The target is a bacterial YCII-related domain-containing protein.

Target sequence: MENFMIAYYGGNQPSSKEEAMAQMGKWKTWVEGLGKIIVNPGTPLPISKIVTSTSVEVDNDPNAMKGFAVVRAESIEAAIEIAKSDPFLENGGKIRVSQMIEMT

Starting minibinder sequence: SLSPPLQEALDTFEELMEAGKLDEAFKYLMDQLEAQGDSDPEQLMELRDLALRVALENADDVRENMQDLDMVLAYVMGAQRQRAAQ

Structure prediction before any mutation:
Amino acid sequence: MENFMIAYYGGNQPSSKEEAMAQMGKWKTWVEGLGKIIVNPGTPLPISKIVTSTSVEVDNDPNAMKGFAVVRAESIEAAIEIAKSDPFLENGGKIRVSQMIEMT
Amino acid sequence: SLSPPLQEALDTFEELMEAGKLDEAFKYLMDQLEAQGDSDPEQLMELRDLALRVALENADDVRENMQDLDMVLAYVMGAQRQRAAQ
Repeated sequence: MENFMIAYYGGNQPSSKEEAMAQMGKWKTWVEGLGKIIVNPGTPLPISKIVTSTSVEVDNDPNAMKGFAVVRAESIEAAIEIAKSDPFLENGGKIRVSQMIEMT
Repeated sequence: SLSPPLQEALDTFEELMEAGKLDEAFKYLMDQLEAQGDSDPEQLMELRDLALRVALENADDVRENMQDLDMVLAYVMGAQRQRAAQ
């Protein structure tokens, strides 16, 4: 069993506050259905900045990561199957699945 | 510090929370986030952080309310980015 980061990219902007809450409600229900598979349900990432040795700049890139979660699965293939069931994909979203290394 | 309209929203939120009107307070603040949706994102985040502190001082369990507030905040900021891209 390994941990996998689910990183969220893209997706159509919801047309209203009500649609945004409905989409999040669907996602929360999906998370609850996964139960122990969810290691960290994550959060939206509404504000980002890019920090270098010489600058701090607001990240307004439409391709920036919008949110994340962490899941536990037997393999990257199993984690991909979990990601395929994520309702984020229904609205033009994309998901990066990355295996995490346990640092000791 | 918060701009005057955001400070007024926070003050009203605090009054409602102190009165034990938890659901009304959060509905009010979510409506204010949308109404003030053109505010500087860092000001909206400061309002959110201050509102969390007020909520924790006045109620035992605000997790679901804060999740809803954070969803509205993300929506408002997403709408700002969409307008800026046009």

Every structure and every shift in binding described here is a computed prediction, not a measurement.

In this binder, Gln82→Glu is predicted to make little difference to binding. The residue sits on helix 4 and rests against the target's Gln13 as either an amide or an acid, so the contact seems indifferent to charge. The starting design remains the current lead.

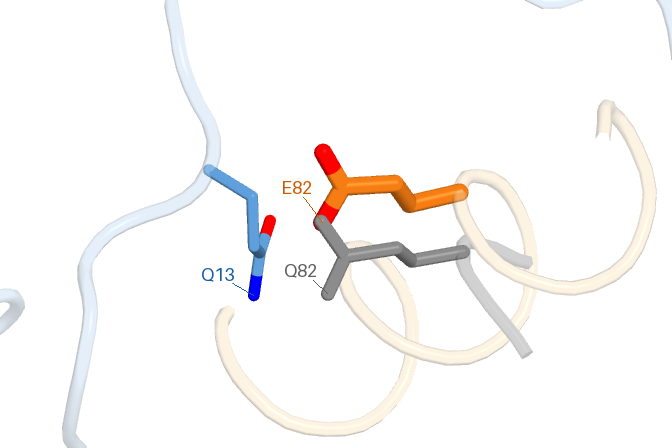
Gln82→Glu, with the old side chain in gray, the new one in orange and the target's Gln13 in blue. In every panel, a dashed line is a polar contact in that particular model; the text goes by what most predictions agree on, which may be fewer bonds.

Gln67→His/Tyr75→Gln, both on helix 4, is expected to weaken binding sharply. In the current lead, Gln67 hydrogen-bonds to the target's Lys28, while Tyr75 makes a backbone hydrogen bond with the target's Gln13 and lies against its Pro14, Ser16, Lys17 and Ala20. The variant cannot be placed reliably on the target. Losing the aromatic ring is a plausible cause, but this step cannot separate the two changes.

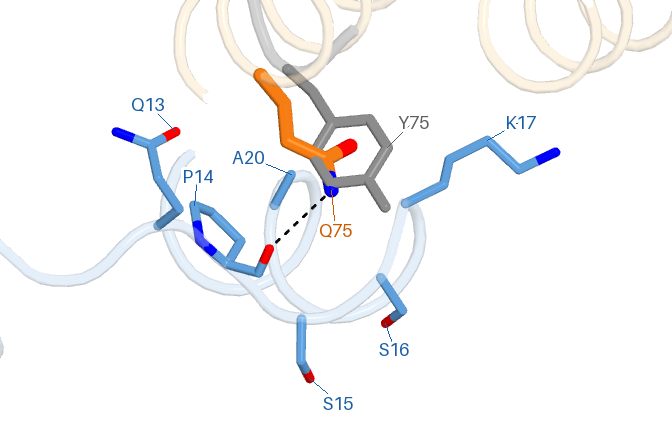
Tyr75→Gln beside target residues Gln13 to Lys17 and Ala20.

The Ala79→Leu variant's predicted affinity is about unchanged. On helix 4, the larger leucine turns a glancing touch with the target's Gln13 into real contact, and the binder's Ala84 and Ala85 reach the target's Asn60 and Pro62. The added contacts bring no clear benefit, and the change is not kept.

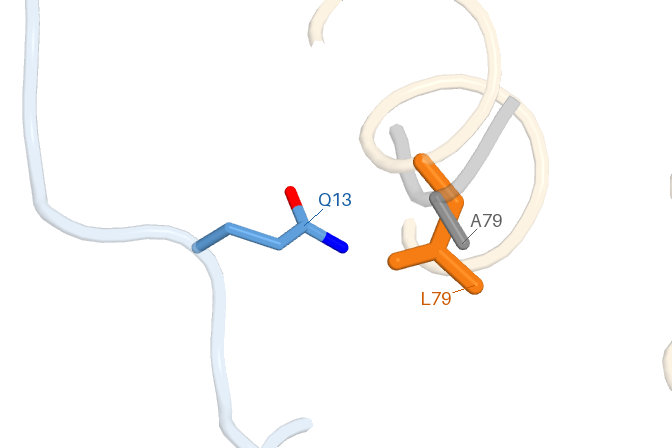
Ala79→Leu next to the target's Gln13.

Under Glu42→Gln, the modelled interface becomes neither stronger nor weaker. This helix 3 residue gives up its salt bridge with the target's Lys49 and only grazes nearby Ile47, while the binder's Gln67 stops leaning on the target's Lys28. The salt bridge appears dispensable, though the current lead keeps it.

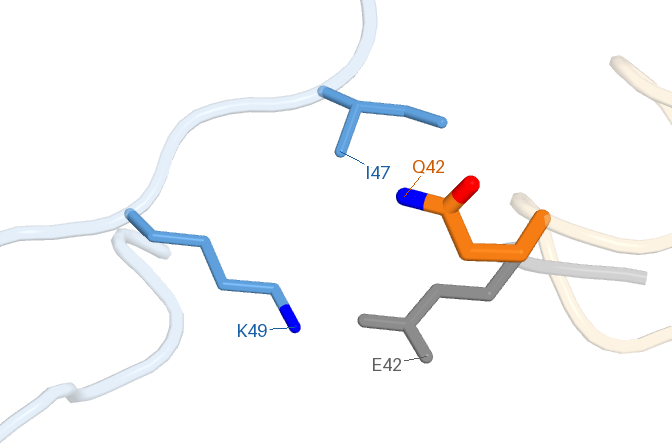
Glu42→Gln with the target's Ile47 and Lys49.

Following Asp68→Asn, the complex is predicted to be about as stable as before. The two side chains are similar in shape, and both reach from helix 4 to the target's Met21, which may be why the swap matters little. Aspartate stays.

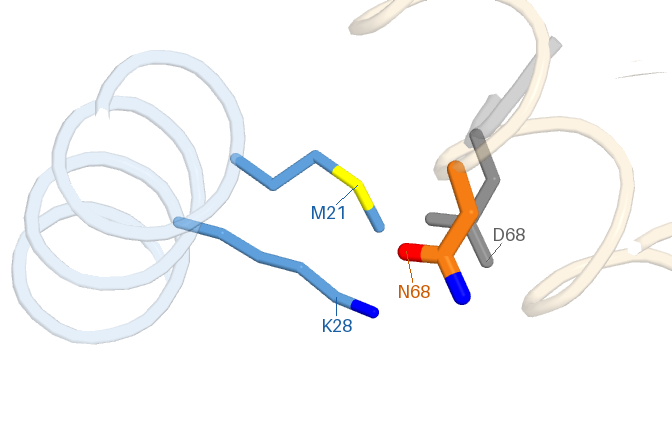
Asp68→Asn with the target's Met21 and Lys28.

Tyr75→Leu greatly reduces this binder's predicted binding, and no dependable bound arrangement emerges. Leucine is hydrophobic, but it probably cannot match the reach of tyrosine's flat ring, which spans from the target's Pro14 loop to the helix carrying Lys17 and Ala20.

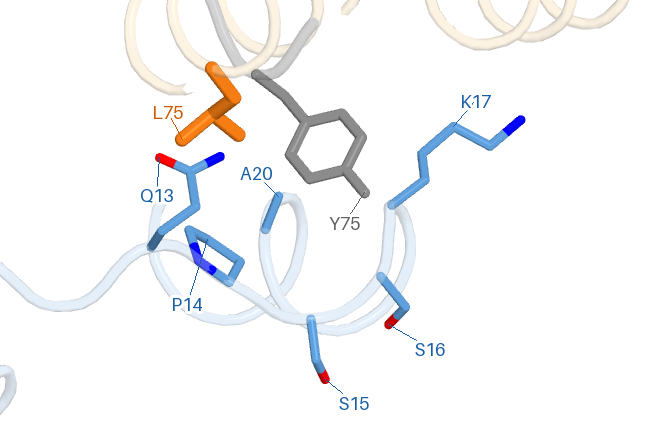
Tyr75→Leu beside target residues Gln13 to Lys17 and Ala20.

Tyr75→Val is expected to weaken binding severely. The binder's position is again too uncertain for new contacts to be read. Valine is shorter than leucine and presumably leaves much of the same target patch uncovered.

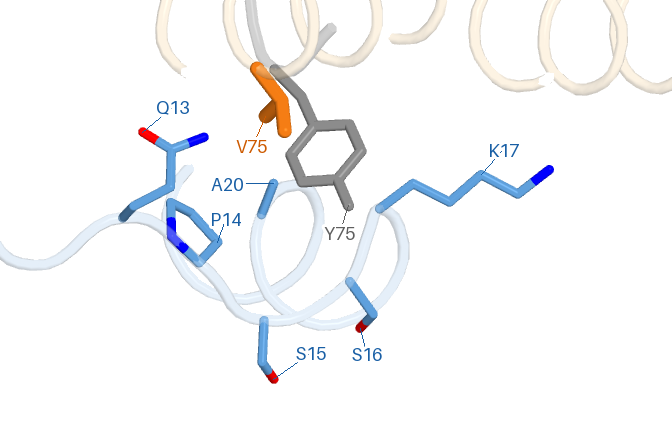
Tyr75→Val beside target residues Gln13 to Lys17 and Ala20.

The Glu64→Ser variant's computed affinity rises substantially. Glutamate at this helix 4 position has no consistent partner, whereas serine hydrogen-bonds to the target's Lys28, with a backbone hydrogen bond as well. A short polar group seems to suit that lysine better than a long, flexible acid. The gain comes even though the binder's Glu34 loses its salt bridge to the target's Lys17 and the binder's Gln67 its hydrogen bond to Lys28. This variant becomes the current lead.

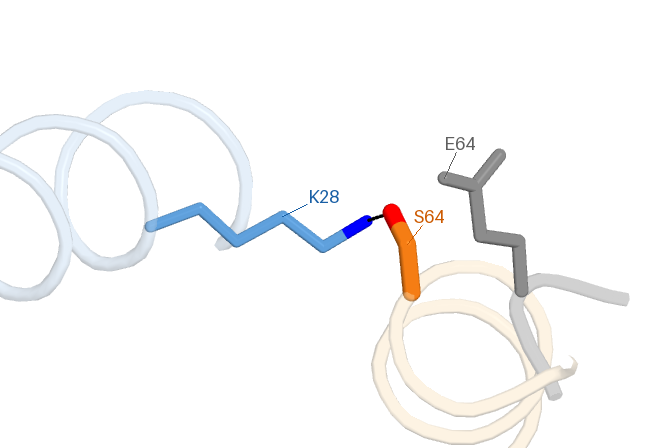
Glu64→Ser next to the target's Lys28.

Under Asp68→Pro/Gly78→Ser, the modelled interface becomes far weaker. In the current lead, Asp68 forms a salt bridge with the target's Lys28 and Gly78 just brushes the target's Gln13; the variant has no trustworthy placement. Proline removes the charge and may distort helix 4, and serine may crowd a tight spot on the same helix. Either could be responsible.

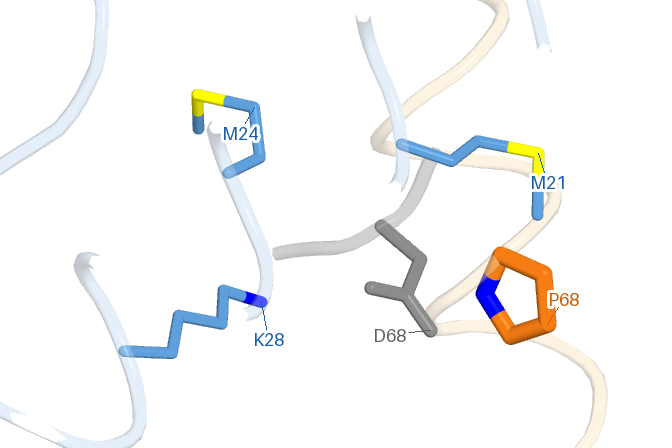
Asp68→Pro with the target's Met21, Met24 and Lys28.

Following Leu52→Glu/Met71→Ala, the complex is predicted to be more stable. Position 52, on helix 3, makes no lasting target contact in either form. On helix 4, Met71 touches the target's Ala20 and Met24, and alanine keeps only Met24. The binder's Gln67 now meets Met24 too, while its Ala74 loses touch with the target's Pro44. A smaller residue may let the helix settle differently, but neither change is tested alone. Both carry forward.

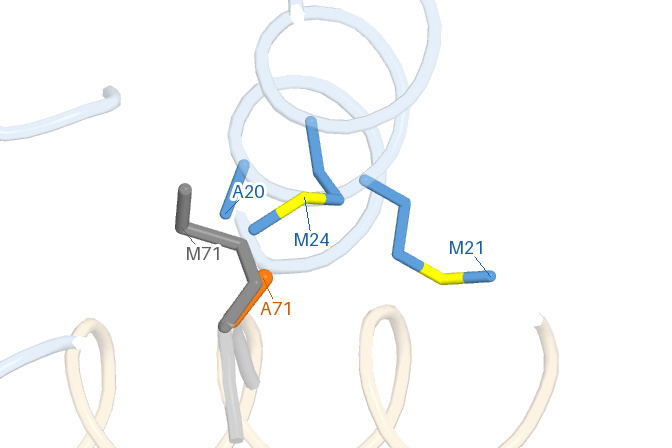
Met71→Ala with the target's Ala20, Met21 and Met24.

In this binder, Met77→Ile boosts predicted binding. Both side chains extend from helix 4 to the target's loop residues Pro46 and Ile47, so the contacts alone do not explain the gain. Isoleucine is less flexible and may lose less freedom when it settles on this hydrophobic patch. It joins the current lead.

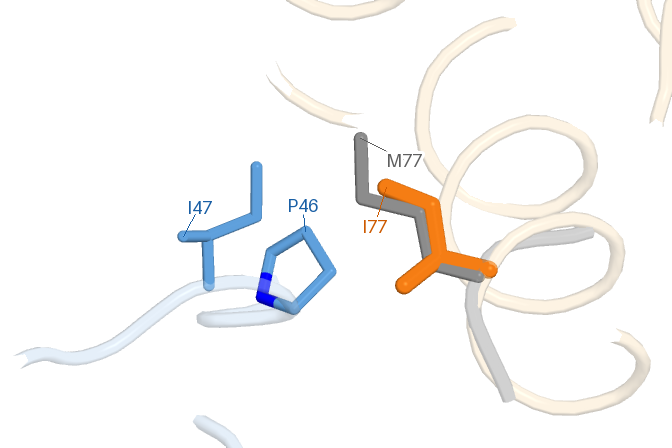
Met77→Ile with the target's Pro46 and Ile47.

Ala74→Leu is expected to weaken binding. In the current lead, this helix 4 alanine is back against the target's Pro44, and leucine reaches Pro46 as well. The binder's Met45 also gains Pro46, and its Glu34 regains the salt bridge to the target's Lys17. However, the binder's Asp70 comes away from Pro44, and its Ile77 from the target's Pro46 and Ile47. The extra bulk seems to prop its neighbours off the loop, and alanine stays.

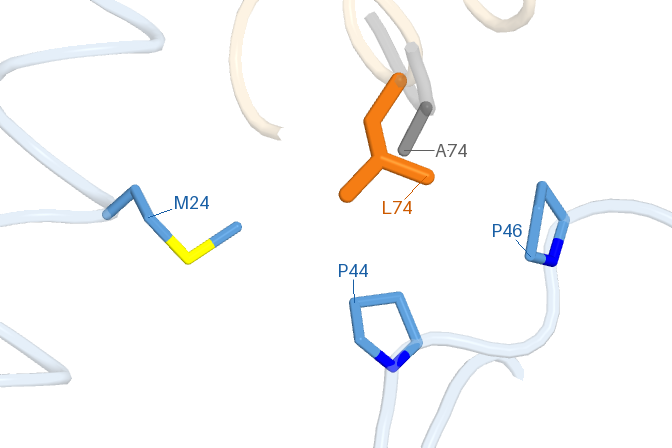
Ala74→Leu with the target's Met24, Pro44 and Pro46.

With Tyr75→Val made in the current lead, predicted affinity falls steeply. This time the contacts can be read. Valine keeps the backbone hydrogen bond with the target's Gln13 and still touches its Pro14 and Ala20, but misses Ser16 and Lys17. That suggests the hydrogen bond is not enough without the ring's broad coverage.

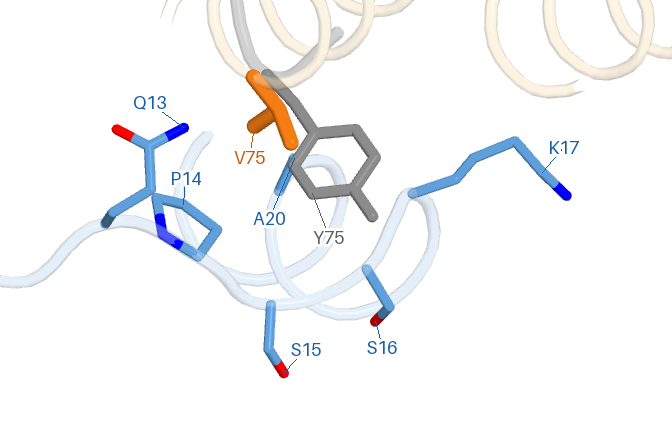
Tyr75→Val with target residues Gln13 to Lys17 and Ala20.

Under Tyr75→Ile, the computed interface becomes much weaker. Isoleucine keeps the same contacts as valine and likewise misses the target's Ser16 and Lys17. Neither its extra carbon nor a restored salt bridge from the binder's Glu34 to Lys17 appears to compensate.

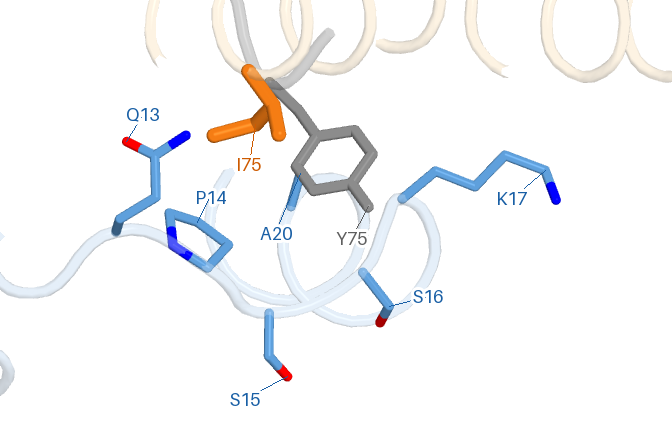
Tyr75→Ile with target residues Gln13 to Lys17 and Ala20.

Following Met45→Trp, the modelled complex is less stable. Methionine on helix 3 lies against the target's Ile47, and tryptophan covers both that residue and neighbouring Pro46. The contacts do not account for the decline, though a large, rigid ring may fit this loop awkwardly. Methionine is retained.

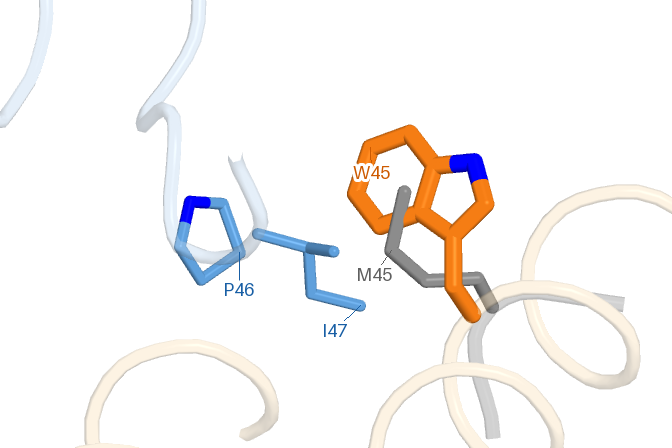
Met45→Trp with the target's Pro46 and Ile47.

In the current lead, Gln82→Glu does not noticeably alter predicted binding. Either residue sits against the target's Gln13, just as in the starting design, which again suggests that charge matters little here. Glutamine stays.

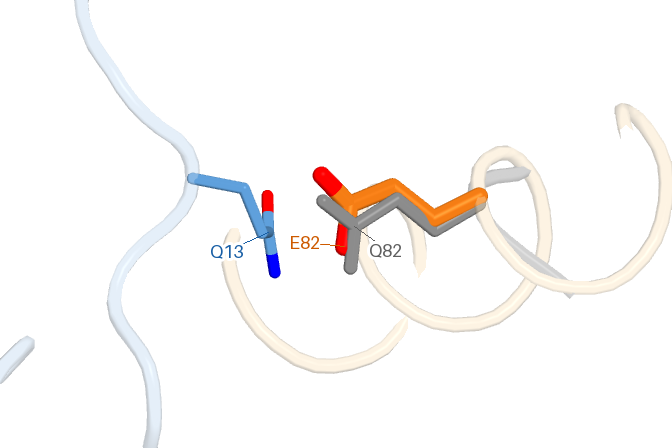
Gln82→Glu next to the target's Gln13.

Pro41→Trp/Val72→Phe is expected to weaken binding greatly. On helix 3, tryptophan keeps proline's contact with the target's Ile47 and adds Lys49. On helix 4, phenylalanine touches the target's Lys17 and Met21, as valine does. The binder's Glu34 and Tyr75 gain polar links to Lys17, and its Ala74 reaches the target's Pro46. Meanwhile, binder residues Met30, Met45 and Gln67 lose the target's Met21, Ile47 and Met24, respectively. The large rings may disrupt the packing around them, though their effects cannot be separated. Neither is kept.

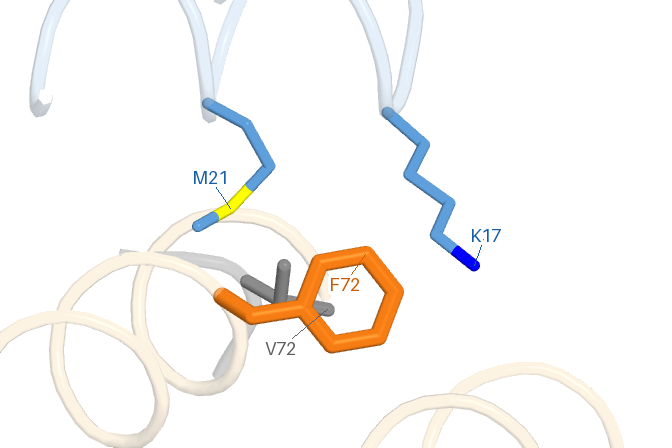
Val72→Phe with the target's Lys17 and Met21.

The best design overall carries Leu52→Glu/Glu64→Ser/Met71→Ala/Met77→Ile. It is predicted to bind far better than the starting design, and its interface is modelled with confidence.

Final sequence: SLSPPLQEALDTFEELMEAGKLDEAFKYLMDQLEAQGDSDPEQLMELRDLAERVALENADDVRSNMQDLDAVLAYVIGAQRQRAAQ

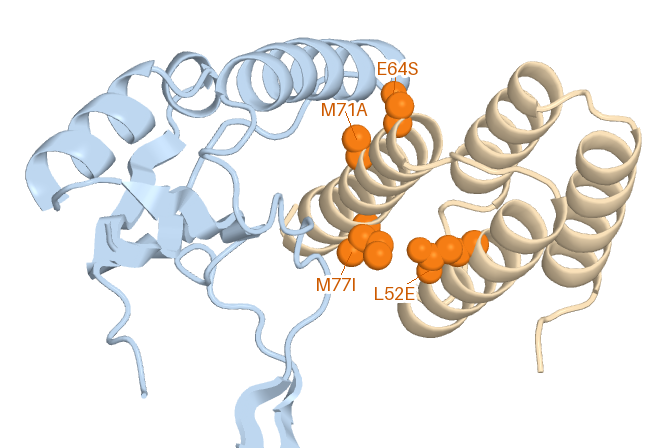
The final complex, with the target in pale blue, the binder in pale orange and the side chains that differ from the start as orange spheres.

The predictions favor a binder that lays helix 4 across the target, anchored by Tyr75 on the target's patch from Gln13 to Ala20. Leucine, valine and isoleucine all fall far short there, and other aromatic residues are untested. A small polar serine is favored at binder position 64, facing the target's Lys28, and a branched hydrophobic isoleucine at 77, facing the target's Pro46 and Ile47. Alanine at 71, against the target's Met24, is favored too, though only tested together with Glu52.

Around those positions, the predictions favor modest side chains. They argue against leucine at binder position 74, tryptophan at 45, large rings at 41 and 72 together, and proline at 68 paired with serine at 78. Swapping acid and amide at 42, 68 or 82 makes little difference where it is tried. Above all, they favor keeping the tyrosine and avoiding bulk that gains one contact at the expense of its neighbours.